The target was the H15 domain of histone H1C from Xenopus laevis. All structures and binding outcomes described here came from computation, not experiment.

Target sequence: SGPSASELIVKSVSASKERGGVSLAALKKALAAGGYDVERNNSRLKLALKALVTKGTLTQVKGSGASGSFKLNK

Starting minibinder, 78 residues: NDEESDDDISRAARRVVAVYRAHGDELIRLLRNDPREFRRVARRRLLEAAGGKPVSESKLQDYVAVLGDLVRLRDLYQ

In silico complex, binder last:
Amino acid sequence: SGPSASELIVKSVSASKERGGVSLAALKKALAAGGYDVERNNSRLKLALKALVTKGTLTQVKGSGASGSFKLNK
Amino acid sequence: NDEESDDDISRAARRVVAVYRAHGDELIRLLRNDPREFRRVARRRLLEAAGGKPVSESKLQDYVAVLGDLVRLRDLYQ
Repeated sequence: SGPSASELIVKSVSASKERGGVSLAALKKALAAGGYDVERNNSRLKLALKALVTKGTLTQVKGSGASGSFKLNK
Repeated sequence: NDEESDDDISRAARRVVAVYRAHGDELIRLLRNDPREFRRVARRRLLEAAGGKPVSESKLQDYVAVLGDLVRLRDLYQ
């Protein structure tokens, strides 16, 4: 199977030094740069992101829905 | 209805997380020991959580993949 969307998301957000969090657009670019097929897996990516926020692994710090910035929840 | 897709994704996420919370110990053991059985059990638990409502195969595949992601993250970061 291919790379785990949730693992890549957490890795990308963890690597970011941005205090305001990582935007969805920036996250997609980072995952694509690492070889993840964002276009083919768009629905899975959105689900993974929502699941990580629901679980409490990530915090959405701006906006609502899918249009915000995301940080690790410490 | 144009607003259903965002609500649908949020409901799906809550369902996946609920299964993770209720069955995480079982799922972690299966993922470590028998990944094929992990997939079968994960599908069953997710369908049970749907309460008899139909779930398309493509959605179910996404749910199983994300559930496996959550389980792998728990194993790696604990």

The site spanned two helical stretches of the target, around Ser4 to Lys11 and Asn42 to Lys55. Its nonpolar Leu47, Ala48 and Ala51 lay among basic side chains, including Arg44, Lys50 and Lys55. The binder met this surface with helices 1 and 3. Each step made replacements in the baseline, the best binder so far.

Step 1 put glutamine in place of Ile9 in helix 1, which touched target Lys46 and Lys50, and threonine in place of Val66 in helix 3, which touched target Leu47 and Ala48. The call was that predicted binding went down. Gln9 formed hydrogen bonds, but Thr66 only grazed the target, suggesting that polar contacts did not repay lost packing.

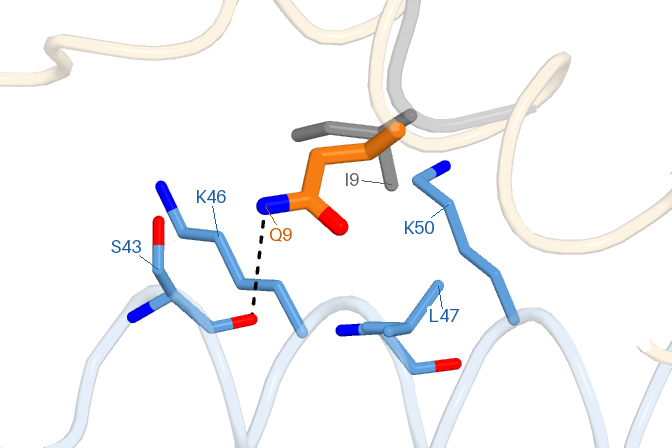
Glutamine (orange) in place of Ile9 (gray), with target Ser43, Lys46, Leu47 and Lys50 (blue). Dashes in these pictures mark polar contacts in a single prediction; the text goes by what most predictions agree on, which may be fewer bonds.

Step 2 put aspartate in place of Ile9, isoleucine in place of Ala13, tyrosine in place of Val17 and asparagine in place of Leu73. The first three lined the target between Lys46 and Lys55; Leu73 touched target Ser6, Glu7 and Val10. Taking these on brought a large predicted loss of binding. No reliable pose emerged, leaving the cause unresolved.

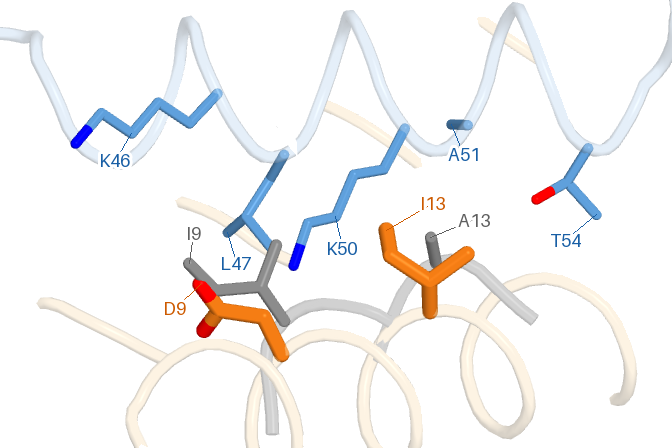
Isoleucine in place of Ala13 and aspartate in place of Ile9, with target Leu47, Lys50 and Ala51.

Step 3 put threonine in place of Arg14, which brushed target Thr54, and glutamine in place of Ala65, which rested on target Arg44. Against the baseline, predicted binding was roughly tied, and neither was kept. Both new residues made the same contacts as the old, which may explain the tie.

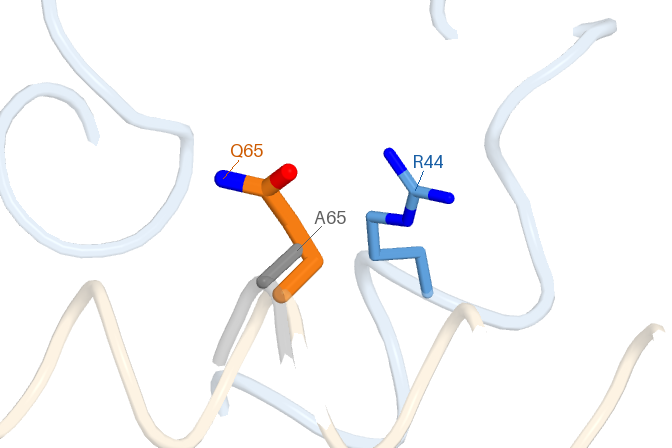
Glutamine in place of Ala65, with target Arg44.

Step 4 put alanine in place of Asp7, which had no lasting contact, and isoleucine in place of Asp62, which hydrogen-bonded to target Ser43 and salt-bridged target Arg44. The target was predicted to find this an essentially unchanged partner, so the baseline stood. Ile62 still leaned on Arg44, and new contacts from binder Asp2 perhaps offset the lost bonds.

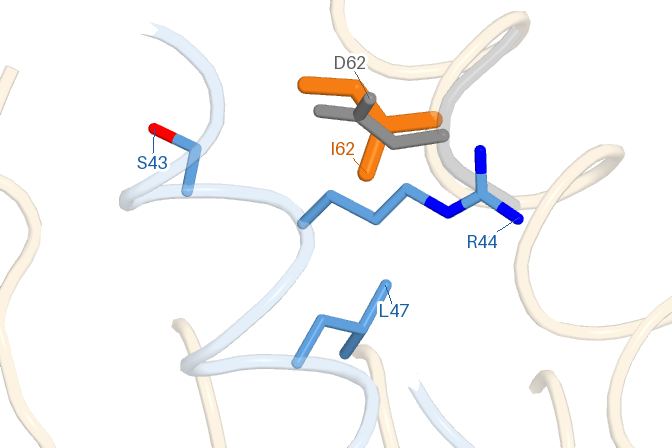
Isoleucine in place of Asp62, with target Ser43, Arg44 and Leu47.

Step 5 put isoleucine in place of Val66, over target Leu47 and Ala48, and glutamine in place of Leu70, against target Lys55. For predicted binding, the pair was beneficial, and it entered the baseline. Ile66 also reached target Arg44, while Gln70 kept the packing and hydrogen-bonded to target Ser6 and Lys55. An amide plausibly suited those polar neighbours, though neither replacement was tested alone.

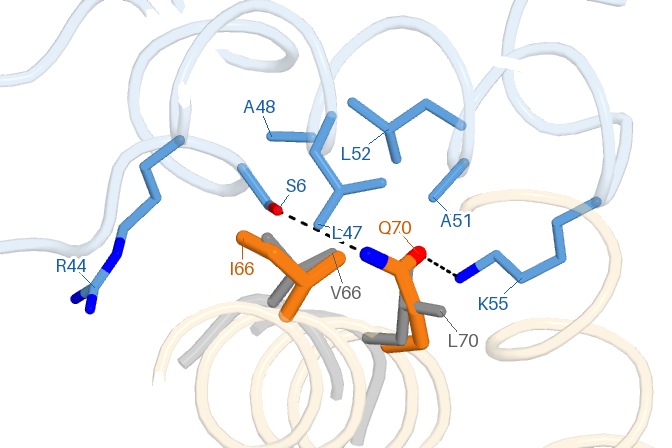
Isoleucine in place of Val66 and glutamine in place of Leu70, with target Ser6, Arg44, Leu47 and Lys55.

Step 6 put glutamine in place of both Asp6 and Asp69, glutamate in place of Val17 and arginine in place of Leu73. Asp6 had paired with target Lys50, Val17 had covered target Ala51, Thr54 and Lys55, and the other two had met the target around Ser6. The computed call was sharply down. No trustworthy pose was found; a charge in Val17's packing site was one possible cause.

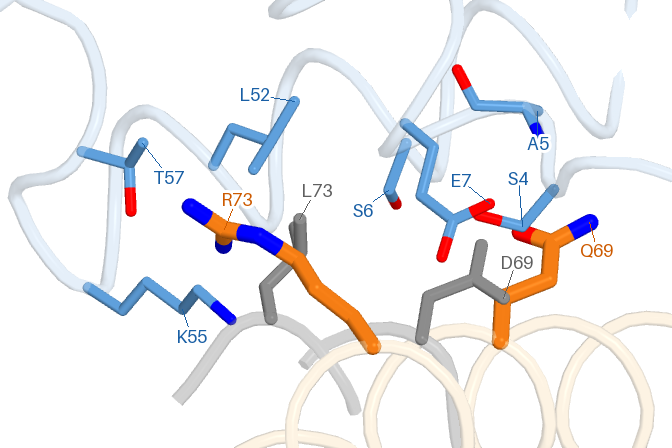
Arginine in place of Leu73 and glutamine in place of Asp69, with target Ser4, Ser6 and Glu7.

Step 7 put methionine in place of Glu4, histidine in place of Lys59, isoleucine in place of Ala65 and valine in place of Ile66. Glu4, in the opening loop, had grazed target Ser43, Lys59 had no regular partner, Ala65 had grazed target Arg44, and Ile66 had covered target Arg44, Leu47 and Ala48. The result was a slight predicted improvement, and all four were kept. Ile65 took over the packing against Arg44, perhaps making the extra bulk at binder position 66 unnecessary.

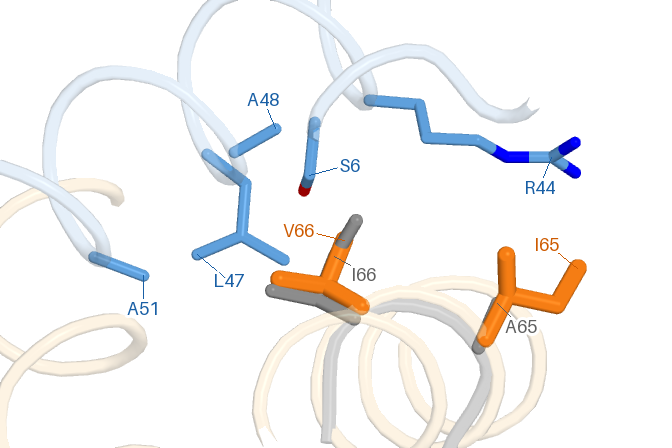
Valine in place of Ile66 and isoleucine in place of Ala65, with target Arg44, Leu47 and Ala48.

Step 8 put leucine in place of Val66, on target Leu47 and Ala48, and valine in place of Gln70, bonded to target Ser6 and Lys55. The predicted advantage went to the baseline. Leu66 additionally reached target Ala51, but Val70 could not make the amide's hydrogen bonds, a likely cost.

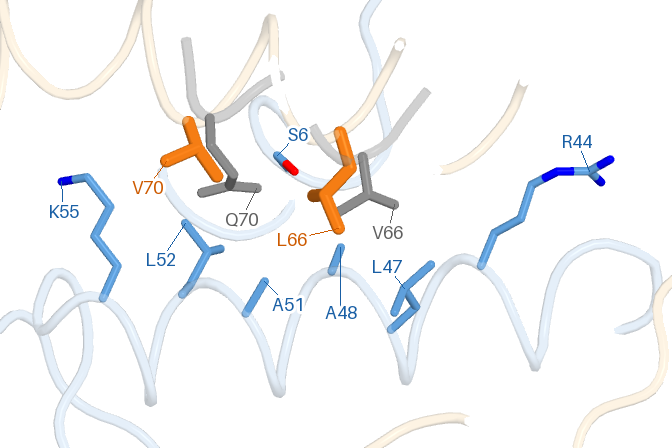
Leucine in place of Val66 and valine in place of Gln70, with target Ser6, Leu47, Ala51 and Lys55.

Step 9 put glutamate in place of Met4, phenylalanine in place of Tyr20, valine in place of Ile65 and leucine in place of Gln70. Met4 had skimmed target Ser43, Tyr20 and Ile65 had rested on target Lys55 and Arg44 respectively, and Gln70 had bridged target Ser6 and Lys55. The target was predicted to find this a looser partner. Phe20 and Val65 preserved their packing while Leu70 made only glancing contact, again suggesting that the glutamine mattered.

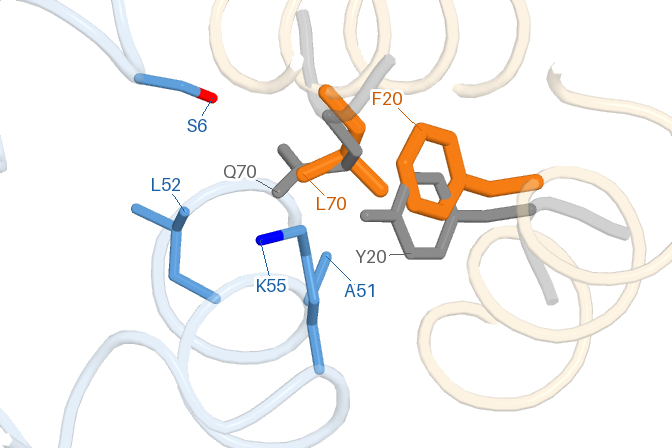
Leucine in place of Gln70 and phenylalanine in place of Tyr20, with target Ser6, Ala51 and Lys55.

Step 10 put isoleucine in place of Tyr63, against target Leu47, and glutamine in place of Asp69, hydrogen-bonded to target Ser4 and Ser6. For modelled binding this was beneficial, and both were carried forward. Ile63 stayed on Leu47, now joined by binder Ala12, and Gln69 lay against both serines while bonding to Ser6. The binder's opening loop gained hydrogen bonds to target Asn42 and Ser43, so the benefit may have been spread across the interface.

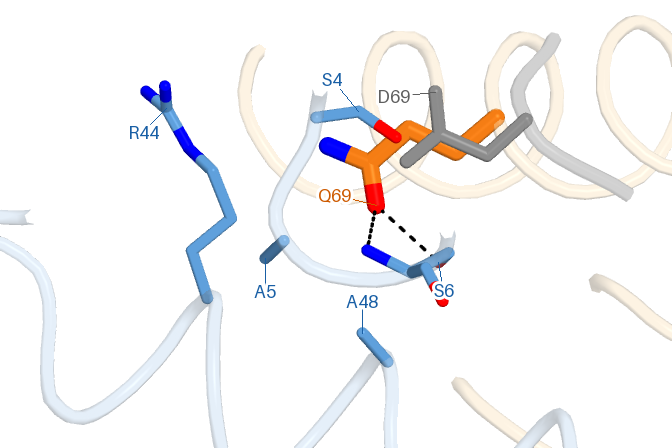
Glutamine in place of Asp69, with target Ser4, Ala5 and Ser6.

Step 11 put serine in place of Val17, which covered target Ala51, Thr54 and Lys55, and aspartate in place of Tyr20, which also met Lys55. The call was a steep fall in predicted binding. The pose changed and neither new residue held a contact, suggesting that the original side chains had anchored this end of helix 1.

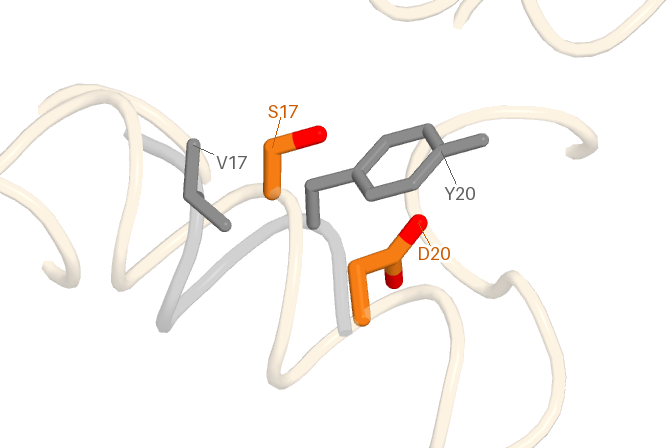
Serine in place of Val17 and aspartate in place of Tyr20, with the baseline binder overlaid on the variant's pose.

Step 12 put isoleucine in place of Val16, which skimmed target Ala51, and tryptophan in place of Tyr20, beside target Lys55. Taking these on left predicted binding about the same, and neither was kept. Trp20 still lay against Lys55. Ile16 reached target Leu47 as binder Ile63 left it, possibly an even trade.

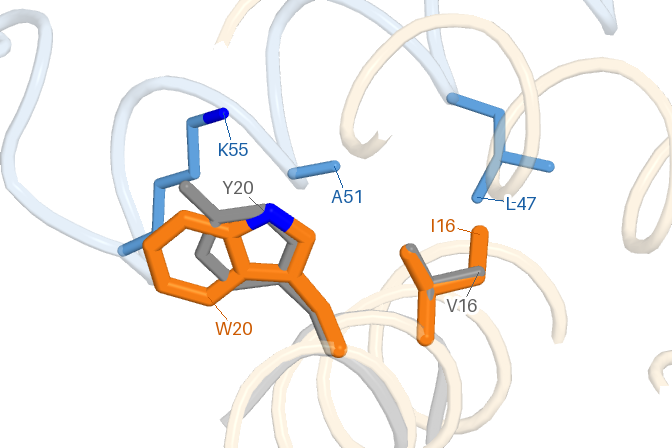
Isoleucine in place of Val16 and tryptophan in place of Tyr20, with target Leu47, Ala51 and Lys55.

Step 13 put glutamine in place of Ala13, against target Lys50, and aspartate in place of Ile65, against target Arg44. The baseline had a large predicted advantage. Gln13 hydrogen-bonded to target Thr54 and Asp65 salt-bridged Arg44, but binder Val17 lost target Lys55. Crowding along helix 1, or the cost of stripping water from polar groups, may have outweighed the new bonds.

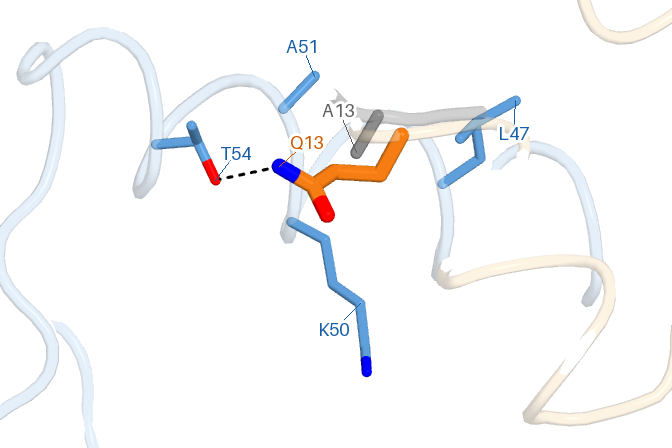
Glutamine in place of Ala13, with target Lys50, Ala51 and Thr54.

Step 14 put methionine in place of Val16 and serine in place of Arg21, which had lightly touched the target at Ala51 and at Thr54 and Lys55, respectively. The binder became a looser predicted partner. Met16 reached target Leu47, but Ser21 held no contact, binder Ala12 left Leu47, and the opening loop lost its hydrogen bonds, perhaps reflecting a shift in fit.

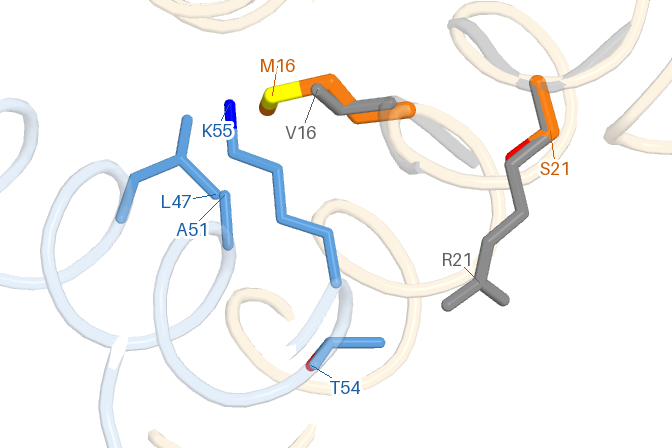
Methionine in place of Val16 and serine in place of Arg21, with target Leu47, Ala51 and Lys55.

Step 15 put leucine in place of Ala13, phenylalanine in place of Ile63, aspartate in place of Ile65 and threonine in place of Gln69. Their target partners had been, in order, Lys50, Leu47, Arg44, and Ser4 with Ser6. For predicted binding, the set was very harmful. Without a dependable pose, contacts offered no explanation.

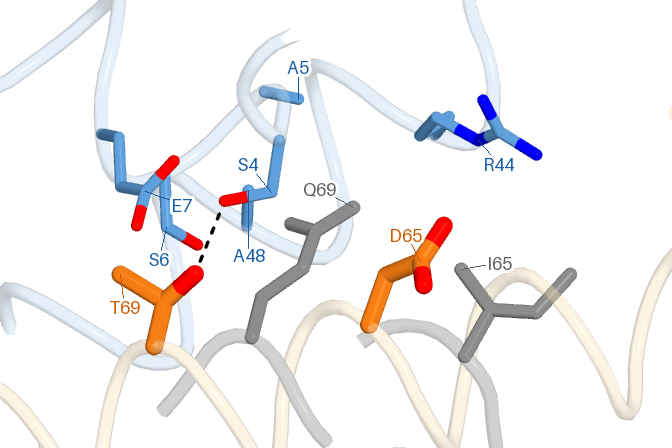
Threonine in place of Gln69 and aspartate in place of Ile65, with target Ser4, Ser6 and Arg44.

Step 16 put tyrosine in place of Met4, whose backbone bonded to target Ser43, and aspartate in place of Val17, over target Ala51, Thr54 and Lys55. The computed call was far down. Tyr4 rested on Ser43, Asp17 retained only Thr54, and binder Gln70 lost its hydrogen bonds. As with the other replacements of Val17, losing a compact nonpolar side chain probably contributed.

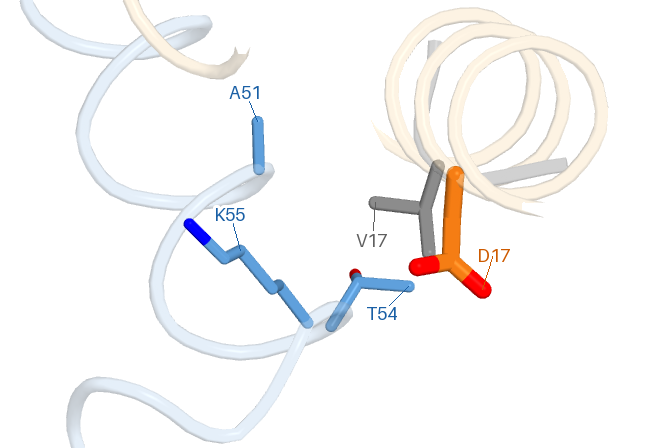
Aspartate in place of Val17, with target Ala51, Thr54 and Lys55.

The best design came from step 10, with a confidently modelled interface and far better predicted binding than the start. It carried Met4, His59, Ile63, Ile65, Gln69 and Gln70 as replacements.

Final sequence: NDEMSDDDISRAARRVVAVYRAHGDELIRLLRNDPREFRRVARRRLLEAAGGKPVSESHLQDIVIVLGQQVRLRDLYQ

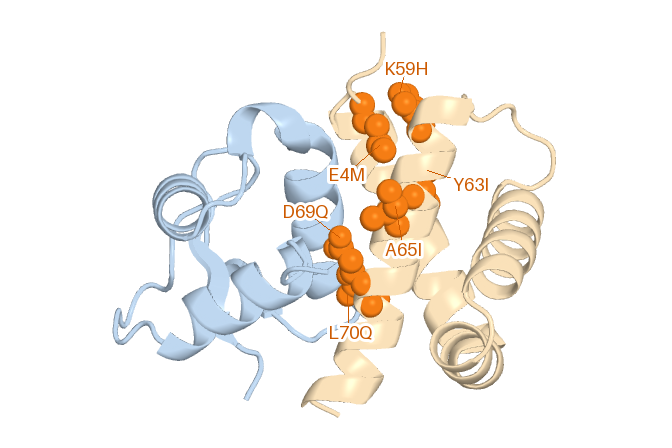
The final complex, with the target pale blue, the binder pale orange and side chains differing from the start as orange spheres.

The predictions favored nonpolar packing bordered by neutral hydrogen bonding, although grouped replacements left each position's role an inference. On binder helix 1, that meant Ile9, a small Ala13 and a compact Val17 along the target's helix, with an aromatic ring at position 20 against target Lys55. On helix 3, it meant branched nonpolar residues at 63, 65 and 66 over target Arg44, Leu47 and Ala48, with Gln69 bonding to target Ser6 and Gln70 linking Ser6 to target Lys55. The predictions disfavored variants that enlarged binder position 13, made 17 polar or charged, or made 70 nonpolar. Although binder Asp62 kept its salt bridge to target Arg44, variants with acids at 9, 17, 20 or 65 fared far worse, suggesting that this target's basic side chains served largely as surfaces to pack against.